# Editing an antibody Fv against a C2H2-type domain-containing protein

Target, a C2H2-type domain-containing protein: MFNIVGKLRCPVCAKPIQLEDKVFIDIINTVIHQKCYYQSPYYHIPKKDEGTFKKILLKYPFFIDC

Starting Fv: VH: QVQLVQSGAEVKKPGASVKVSCKASGYTFTDLYMHWVRQAPGQGLEWMGEIDAETGKTNYNEKFKSRVTMTRDTSTSTVYMELSSLRSEDTAVYYCARLNYGGTLDLWGQGTTVTVSS VL: DIQMTQSPSSLSASVGDRVTITCRASQGISNFVAWYQQKPGKAPKLLIYSSSRLQTGVPSRFSGSGSGTDFTFTISSLQPEDIATYYCQQAYDPSYTFGQGTKLEIK

Folding the sequences together gives this model.
């Protein structure tokens, strides 16, 4: 299992998610930039949590423990 | 020295509120979450909720959501948990604990005994 | 919420015994289990995280294993100071559910 930091991409902009990026996590555990979530006309999966990616990794360690 | 120091024991009547403080020292307070966990006499650990020390954003156990309020003061590195409409079954030791990487509560306060009696 | 079922609820063992406590999650949680020790009158103390990783300063007689739903906590040679209640906790999602605890006594 590989370190996901720098390899996880926002599904809207396709850019790597950085530790200080502000993100949402949705109900199916997809991480998305907060700006991208609001700006996309096509992304409608409900969010369940938010924070910087660093804060999300604290609460959802399954992203980094590989 | 890295530590969490809680306010002292409280005795309350049913229907009152209690506010317990938890002061952090020896680490960057805003980097992590603070959790509250309680333990009734002779019982197990019960998670009450969490607060992001940086933003003040909270996530509560549904059981307590209508009665609990967690706040923080970044200038004093202190978290507060307030429980309202107290009942006798709220008699417990209340702990603060910080969430660290790996999803773990690696540092705990000494506990605050709250006794609710008629 | 993810339920954590701990077994046994209590046990007695002799100094030097190998002690095993198990914890079962109601769904797959990979290796995201922590184990805590709580001595009478004291706050809980983290011993094991990520199923098998030893917290700094914890004696090597403590260990953990497991992945998925079934997790084991072991004391390889029980010491008198290990009298405590032990709790597992899931760290997979932010509901942070604890097991009900295992009270360990020394014969």
């Amino acid at each position: 299992m590989f370190n996901i930091v720098g390899k996880l991409r926002c599904p809207v902009c396709a850019k790597p998610i950085q530790l200080e990026d502000k993100v949402f996590i949705d109900i199916i555990n997809t991480v998305i930039h907060q700006k991208c979530y609001y700006q996309s006309p096509y992304y409608h999966i409900p969010k369940k949590d938010e924070g910087t990616f660093k804060k999300i990794l604290l609460k959802y360690p399954f992203f980094i423990d590989c | 020295q890295v530590q969490l120091v809680q306010s002292g024991a409280e005795v309350k009547k049913p229907g009152a509120s209690v506010k317990v403080s938890c002061k952090a020292s020896g680490y960057t307070f805003t980097d992590l979450y603070m959790h509250w966990v309680r333990q009734a006499p002779g019982q197990g650990l019960e998670w009450m909720g969490e607060i992001d020390a940086e933003t003040g954003k909270t996530n509560y156990n549904e059981k307590f959501k209508s009665r609990v309020t967690m706040t923080r003061d970044t200038s004093t590195s202190t978290v507060y948990m307030e429980l309202s409409s107290l009942r006798s079954e709220d008699t417990a030791v209340y702990y603060c604990a910080r969430l660290n990487y790996g999803g773990t509560l690696d540092l705990w306060g000494q506990g605050t005994t709250v006794t609710v009696s008629s | 919420d993810i339920q954590m079922t701990q077994s046994p609820s209590s046990l007695s063992a002799s100094v030097g015994d190998r002690v095993t406590i198990t914890c079962r999650a109601s769904q797959g949680i990979s290796n995201f289990v922590a184990w805590y020790q709580q001595k009478p009158g004291k706050a809980p103390k983290l011993l094991i995280y990520s199923s098998s990783r030893l917290q700094t300063g914890v004696p090597s007689r403590f260990s953990g294993s497991g992945s998925g739903t079934d997790f084991t906590f072991t004391i390889s040679s029980l010491q008198p100071e290990d009298i405590a209640t032990y709790y597992c906790q899931q760290a997979y999602d932010p509901s942070y559910t604890f097991g009900q605890g295992t009270k360990l006594e020394i014969k």

Numbering is sequential along each chain, and antibody residues are marked heavy or light. The site centres on a largely helical stretch of the target, where Lys55 and Lys59 lie among the nonpolar Leu58, Pro61 and Phe62. Heavy Asp52 and Glu54 form salt bridges with target Lys55, and heavy Glu50 with target Lys59. CDR-H1 and CDR-H3 surround target Leu58, while the light chain covers target Pro61 and Phe62.

All structures and outcomes here come from computation, not experiment. Each trial edits the template, meaning the best design so far.

## 1. Heavy 102, light 31 and 92

Valine in place of heavy Gly102, serine in place of light Asn31 and leucine in place of light Tyr92 are predicted to be severely damaging. The original residues respectively graze target Pro61, hydrogen-bond to target Asp65 and rest against target Phe62. The variant cannot be placed reliably, so the cause is unresolved.

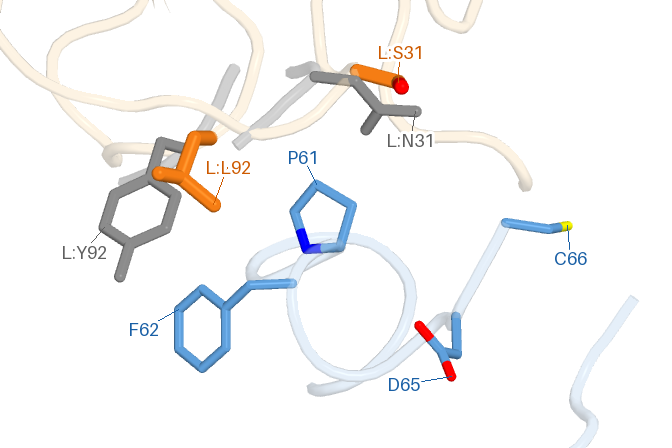
Light Leu92 and Ser31 with target Pro61, Phe62 and Asp65, showing old side chains in gray, new ones in orange and the target in blue. Throughout, dashed lines are the polar contacts of just the one model drawn; a bond that most other predictions lack is treated as absent in the text.

## 2. Light 96

Valine in place of light Tyr96 is predicted to be tolerated, without gain. The tyrosine only brushes target Lys59 and valine makes no lasting contact, so the ring probably contributes little. The template stays.

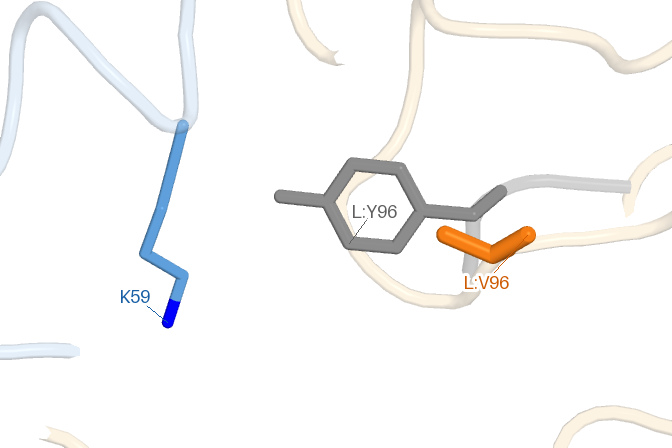
Valine in place of light Tyr96, with target Lys59.

## 3. Heavy 57 and 102, light 32

With tyrosine in place of heavy Lys57, leucine in place of heavy Gly102 and methionine in place of light Phe32, predicted binding is far weaker. The edits remove a salt-bridge partner of target Asp49, add bulk beside target Pro61 and take a ring off target Pro61 and Phe62. No dependable pose emerges, and any of them could be responsible.

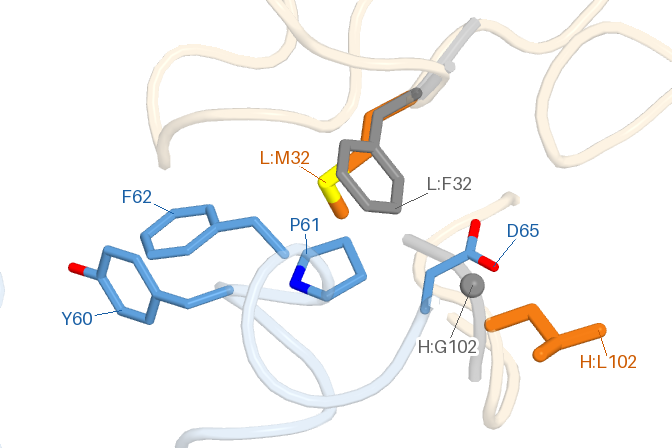
Light Met32 and heavy Leu102 overlaid on the template's pose, with target Pro61, Phe62 and Asp65.

## 4. Heavy 33, light 31 and 92

Tryptophan in place of heavy Tyr33, tyrosine in place of light Asn31 and leucine in place of light Tyr92 are expected to hurt badly. Heavy Tyr33 lies against target Lys55, Leu58 and Lys59, where an indole may not fit. With the pose uncertain, disturbed light-chain contacts with target Asp65 and Phe62 are equally plausible causes.

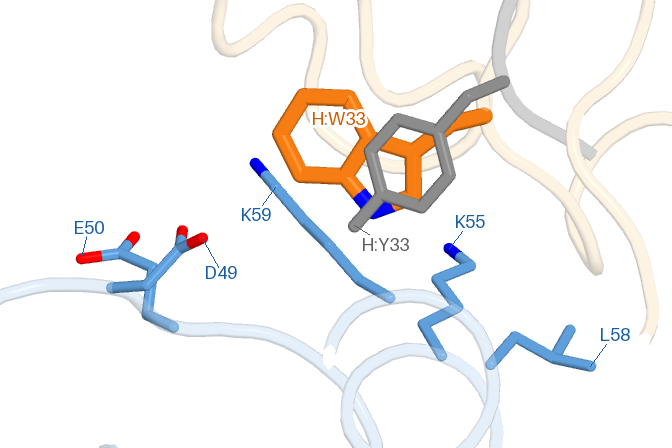
Tryptophan in place of heavy Tyr33, with target Lys55, Leu58 and Lys59.

## 5. Heavy 102

Tyrosine in place of heavy Gly102 makes predicted binding far weaker. The glycine sits just beside target Pro61, and this edit alone leaves no convincing pose. Either space is short or CDR-H3 needs glycine's backbone freedom, an inference that also fits trials 1 and 3.

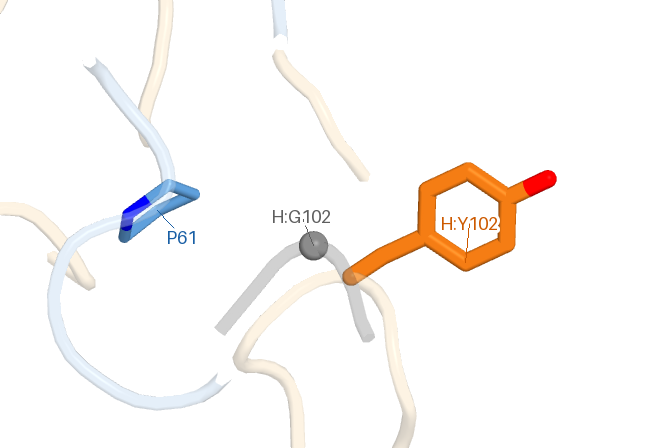
Heavy Tyr102 overlaid on the template's pose, with target Pro61.

## 6. Heavy 52, light 92 and 96

Tryptophan in place of heavy Asp52, phenylalanine in place of light Tyr92 and leucine in place of light Tyr96 are predicted to be highly damaging. Trading the carboxylate at target Lys55 for a bulky neutral ring is a likely cause. Without a trustworthy structure, though, the light edits near target Phe62 and Lys59 cannot be cleared.

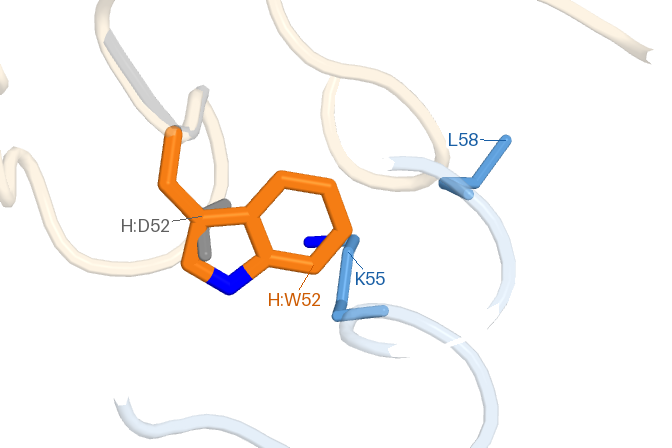
Heavy Trp52 overlaid on the template's pose, with target Lys55 and Leu58.

## 7. Heavy 32, 33 and 53

Tyrosine in place of heavy Leu32, phenylalanine in place of heavy Tyr33 and proline in place of heavy Ala53 are predicted to be advantageous, and all enter the template. Phenylalanine keeps the packing against target Lys55, Leu58 and Lys59 without a hydroxyl. The new tyrosine meets target Leu58 more loosely than leucine does, and proline makes no persistent contact.

Elsewhere, heavy Asp31 gains a salt bridge to target Lys54 and heavy Tyr101 reaches target Leu57 and Ile64, while some packing on target Lys59 and Asp65 goes. The loops may be settling differently, but no single edit can take the credit.

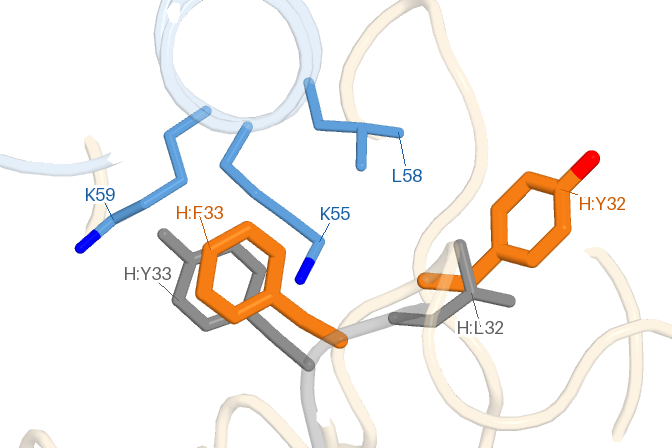
Heavy Phe33 and Tyr32, with target Lys55, Leu58 and Lys59.

## 8. Heavy 100

Glycine in place of heavy Asn100 is expected to help, and is carried forward. Both residues only skim target Leu58, so the effect is probably indirect, perhaps through loop flexibility. Heavy Tyr32 takes over from heavy Phe33 on target Leu58, and heavy Glu54 pairs with target Lys22. Less favorably, target Asp49 loses its bridge to heavy Lys57 and nears the like charge of heavy Glu50.

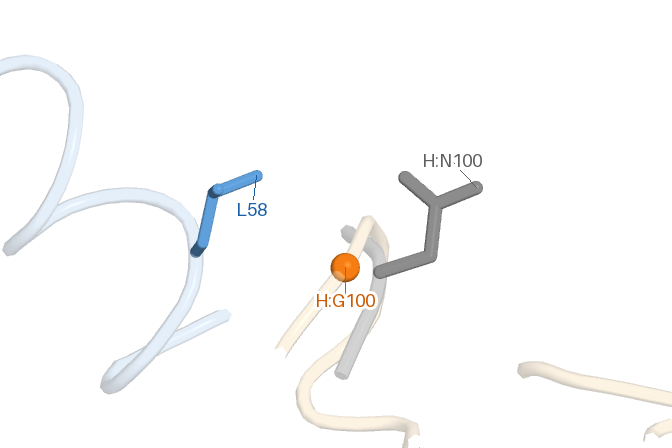
Glycine in place of heavy Asn100, with target Leu58.

## 9. Light 32

Tyrosine in place of light Phe32 leaves predicted binding about the same. The ring stays on target Pro61 and Phe62 and adds packing and a hydrogen bond to target Asp65. That bond may merely repay the cost of displacing water. The template is unchanged.

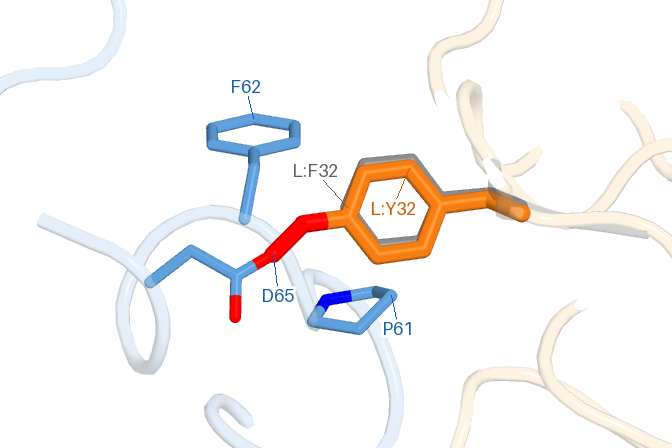
Tyrosine in place of light Phe32, with target Pro61, Phe62 and Asp65.

## 10. Heavy 59 and 101, light 32

With glutamine in place of heavy Asn59, leucine in place of heavy Tyr101 and tyrosine in place of light Phe32, predicted binding is stronger, giving a new template. The longer amide turns a glancing contact with target Asp49 into a hydrogen bond, and leucine preserves nonpolar packing on target Leu58. Light Tyr32 again bonds to target Asp65. Since it is neutral alone, the gain probably needs at least one heavy edit.

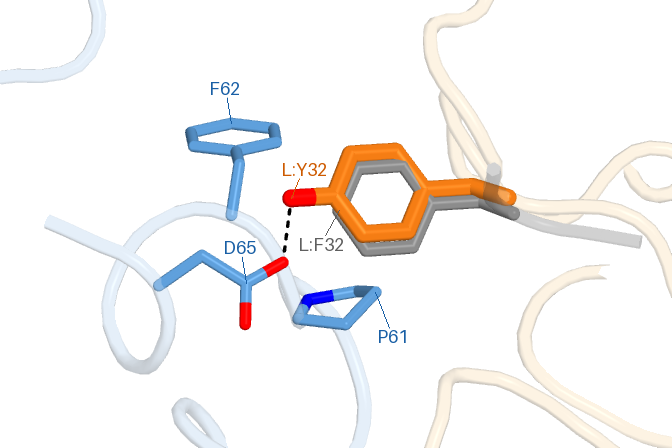
Light Tyr32, with target Pro61, Phe62 and Asp65.

## 11. Heavy 52

Leucine in place of heavy Asp52 is expected to hurt greatly. Leucine has a similar branched shape but cannot form the salt bridge to target Lys55, and no reliable pose remains. This suggests that the charge matters.

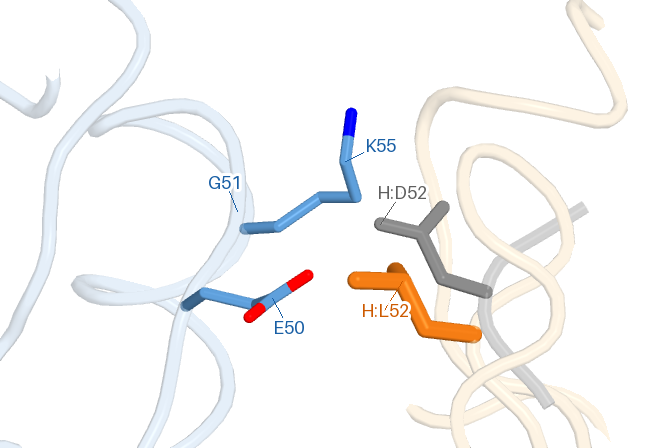
Leucine in place of heavy Asp52, with target Glu50, Gly51 and Lys55.

## 12. Heavy 30, 31 and 52

Arginine in place of heavy Thr30, phenylalanine in place of heavy Asp31 and glutamate in place of heavy Asp52 are predicted to be very damaging. In the template, the threonine's backbone hydrogen-bonds to target Lys55 and the aspartates pair with target Lys54 and Lys55. The new contacts are uncertain, but adding a positive charge, removing one acid and lengthening another could each spoil the match to these lysines.

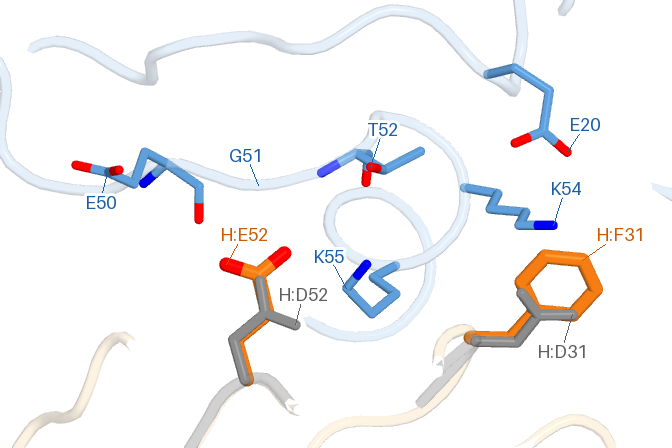
Heavy Phe31 and Glu52 overlaid on the template's pose, with target Lys54 and Lys55.

## 13. Heavy 54

Aspartate in place of heavy Glu54 is predicted to be advantageous and joins the template. The local contacts do not explain this: the shorter acid gives up salt bridges to target Lys22 and Lys55 and a hydrogen bond to target Thr52.

Farther away, heavy Leu101 gains packing on target Phe2 and Ile64, and heavy Gly102 gains a main-chain hydrogen bond with target Leu58. Light Tyr32 and Pro94 release target Asp65 and Tyr60, respectively. Closer seating of CDR-H3 may outweigh the losses.

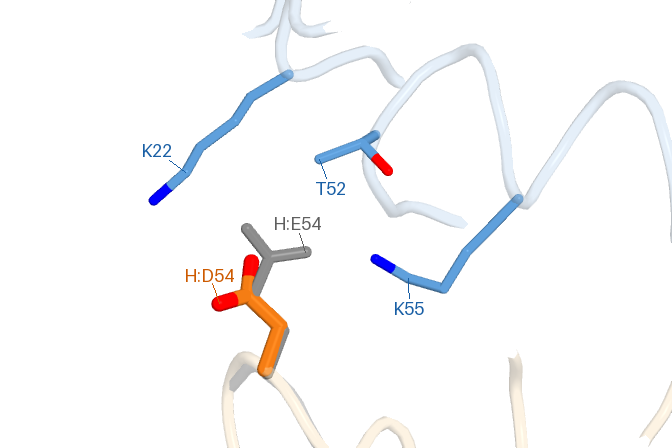
Aspartate in place of heavy Glu54, with target Lys22, Thr52 and Lys55.

## 14. Heavy 52 and 103, light 31

Asparagine in place of heavy Asp52, serine in place of heavy Gly103 and isoleucine in place of light Asn31 give much weaker predicted binding. Serine keeps the backbone bond to target Leu58 and adds contacts with target Lys59 and Pro61, while light 31 stays disengaged. The neutral amide loses the bridge to target Lys55, the likeliest cause given trial 11. Hydrogen bonds from heavy Gln59 and Gly102 also disappear, although heavy Lys57 gains a bridge to target Glu50.

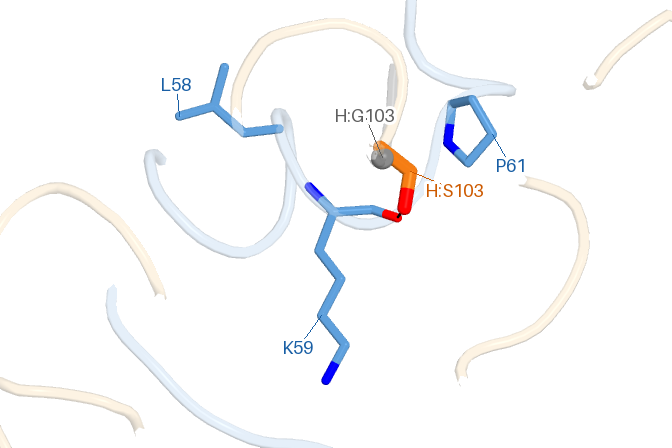
Serine in place of heavy Gly103, with target Leu58, Lys59 and Pro61.

## 15. Heavy 32 and 100, light 96

Phenylalanine in place of heavy Tyr32, aspartate in place of heavy Gly100 and tryptophan in place of light Tyr96 are expected to hurt severely. The contacts do not show why: both heavy positions meet target Leu58 as before, and tryptophan adds packing on target Lys59. Losing glycine's flexibility is one possibility.

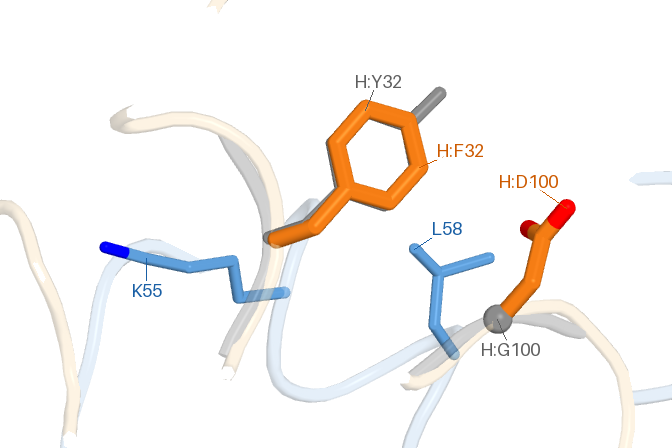
Heavy Phe32 and Asp100, with target Lys55 and Leu58.

## What the target wants

The best design is the template from trial 13, with predicted binding far stronger than at the start. It carries heavy Tyr32, Phe33, Pro53, Asp54, Gln59, Gly100 and Leu101, plus light Tyr32.

Final Fv: VH: QVQLVQSGAEVKKPGASVKVSCKASGYTFTDYFMHWVRQAPGQGLEWMGEIDPDTGKTQYNEKFKSRVTMTRDTSTSTVYMELSSLRSEDTAVYYCARLGLGGTLDLWGQGTTVTVSS VL: DIQMTQSPSSLSASVGDRVTITCRASQGISNYVAWYQQKPGKAPKLLIYSSSRLQTGVPSRFSGSGSGTDFTFTISSLQPEDIATYYCQQAYDPSYTFGQGTKLEIK

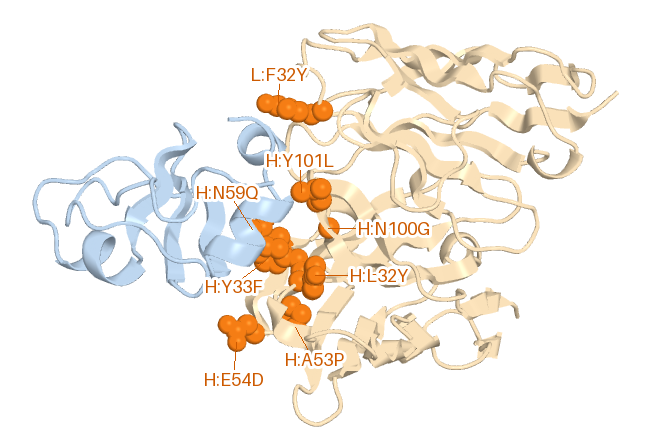
The final complex, with the target pale blue, the Fv pale orange and side chains that differ from the start as orange spheres.

The predictions favor acids facing the lysines: heavy Asp31, Asp52 and Glu50 opposite target Lys54, Lys55 and Lys59, with the firmest evidence for heavy Asp52. Heavy Gln59 and light Arg53 supply polar partners for target Asp49 and Asp65.

They also favor aromatic or aliphatic packing. Heavy Tyr32 covers target Leu58, heavy Phe33 lies along target Lys55 and Lys59, heavy Leu101 meets target Met1, Phe2, Leu58 and Ile64, and light Tyr32 covers target Pro61 and Phe62. A glycine-rich CDR-H3 fares best, with heavy Gly100 nearby as heavy Gly102 and Gly103 hydrogen-bond to the backbone of target Leu58.

The predictions argue against bulk at heavy 102, against neutralizing heavy 52, and against judging an edit only by the contacts its own side chain gains.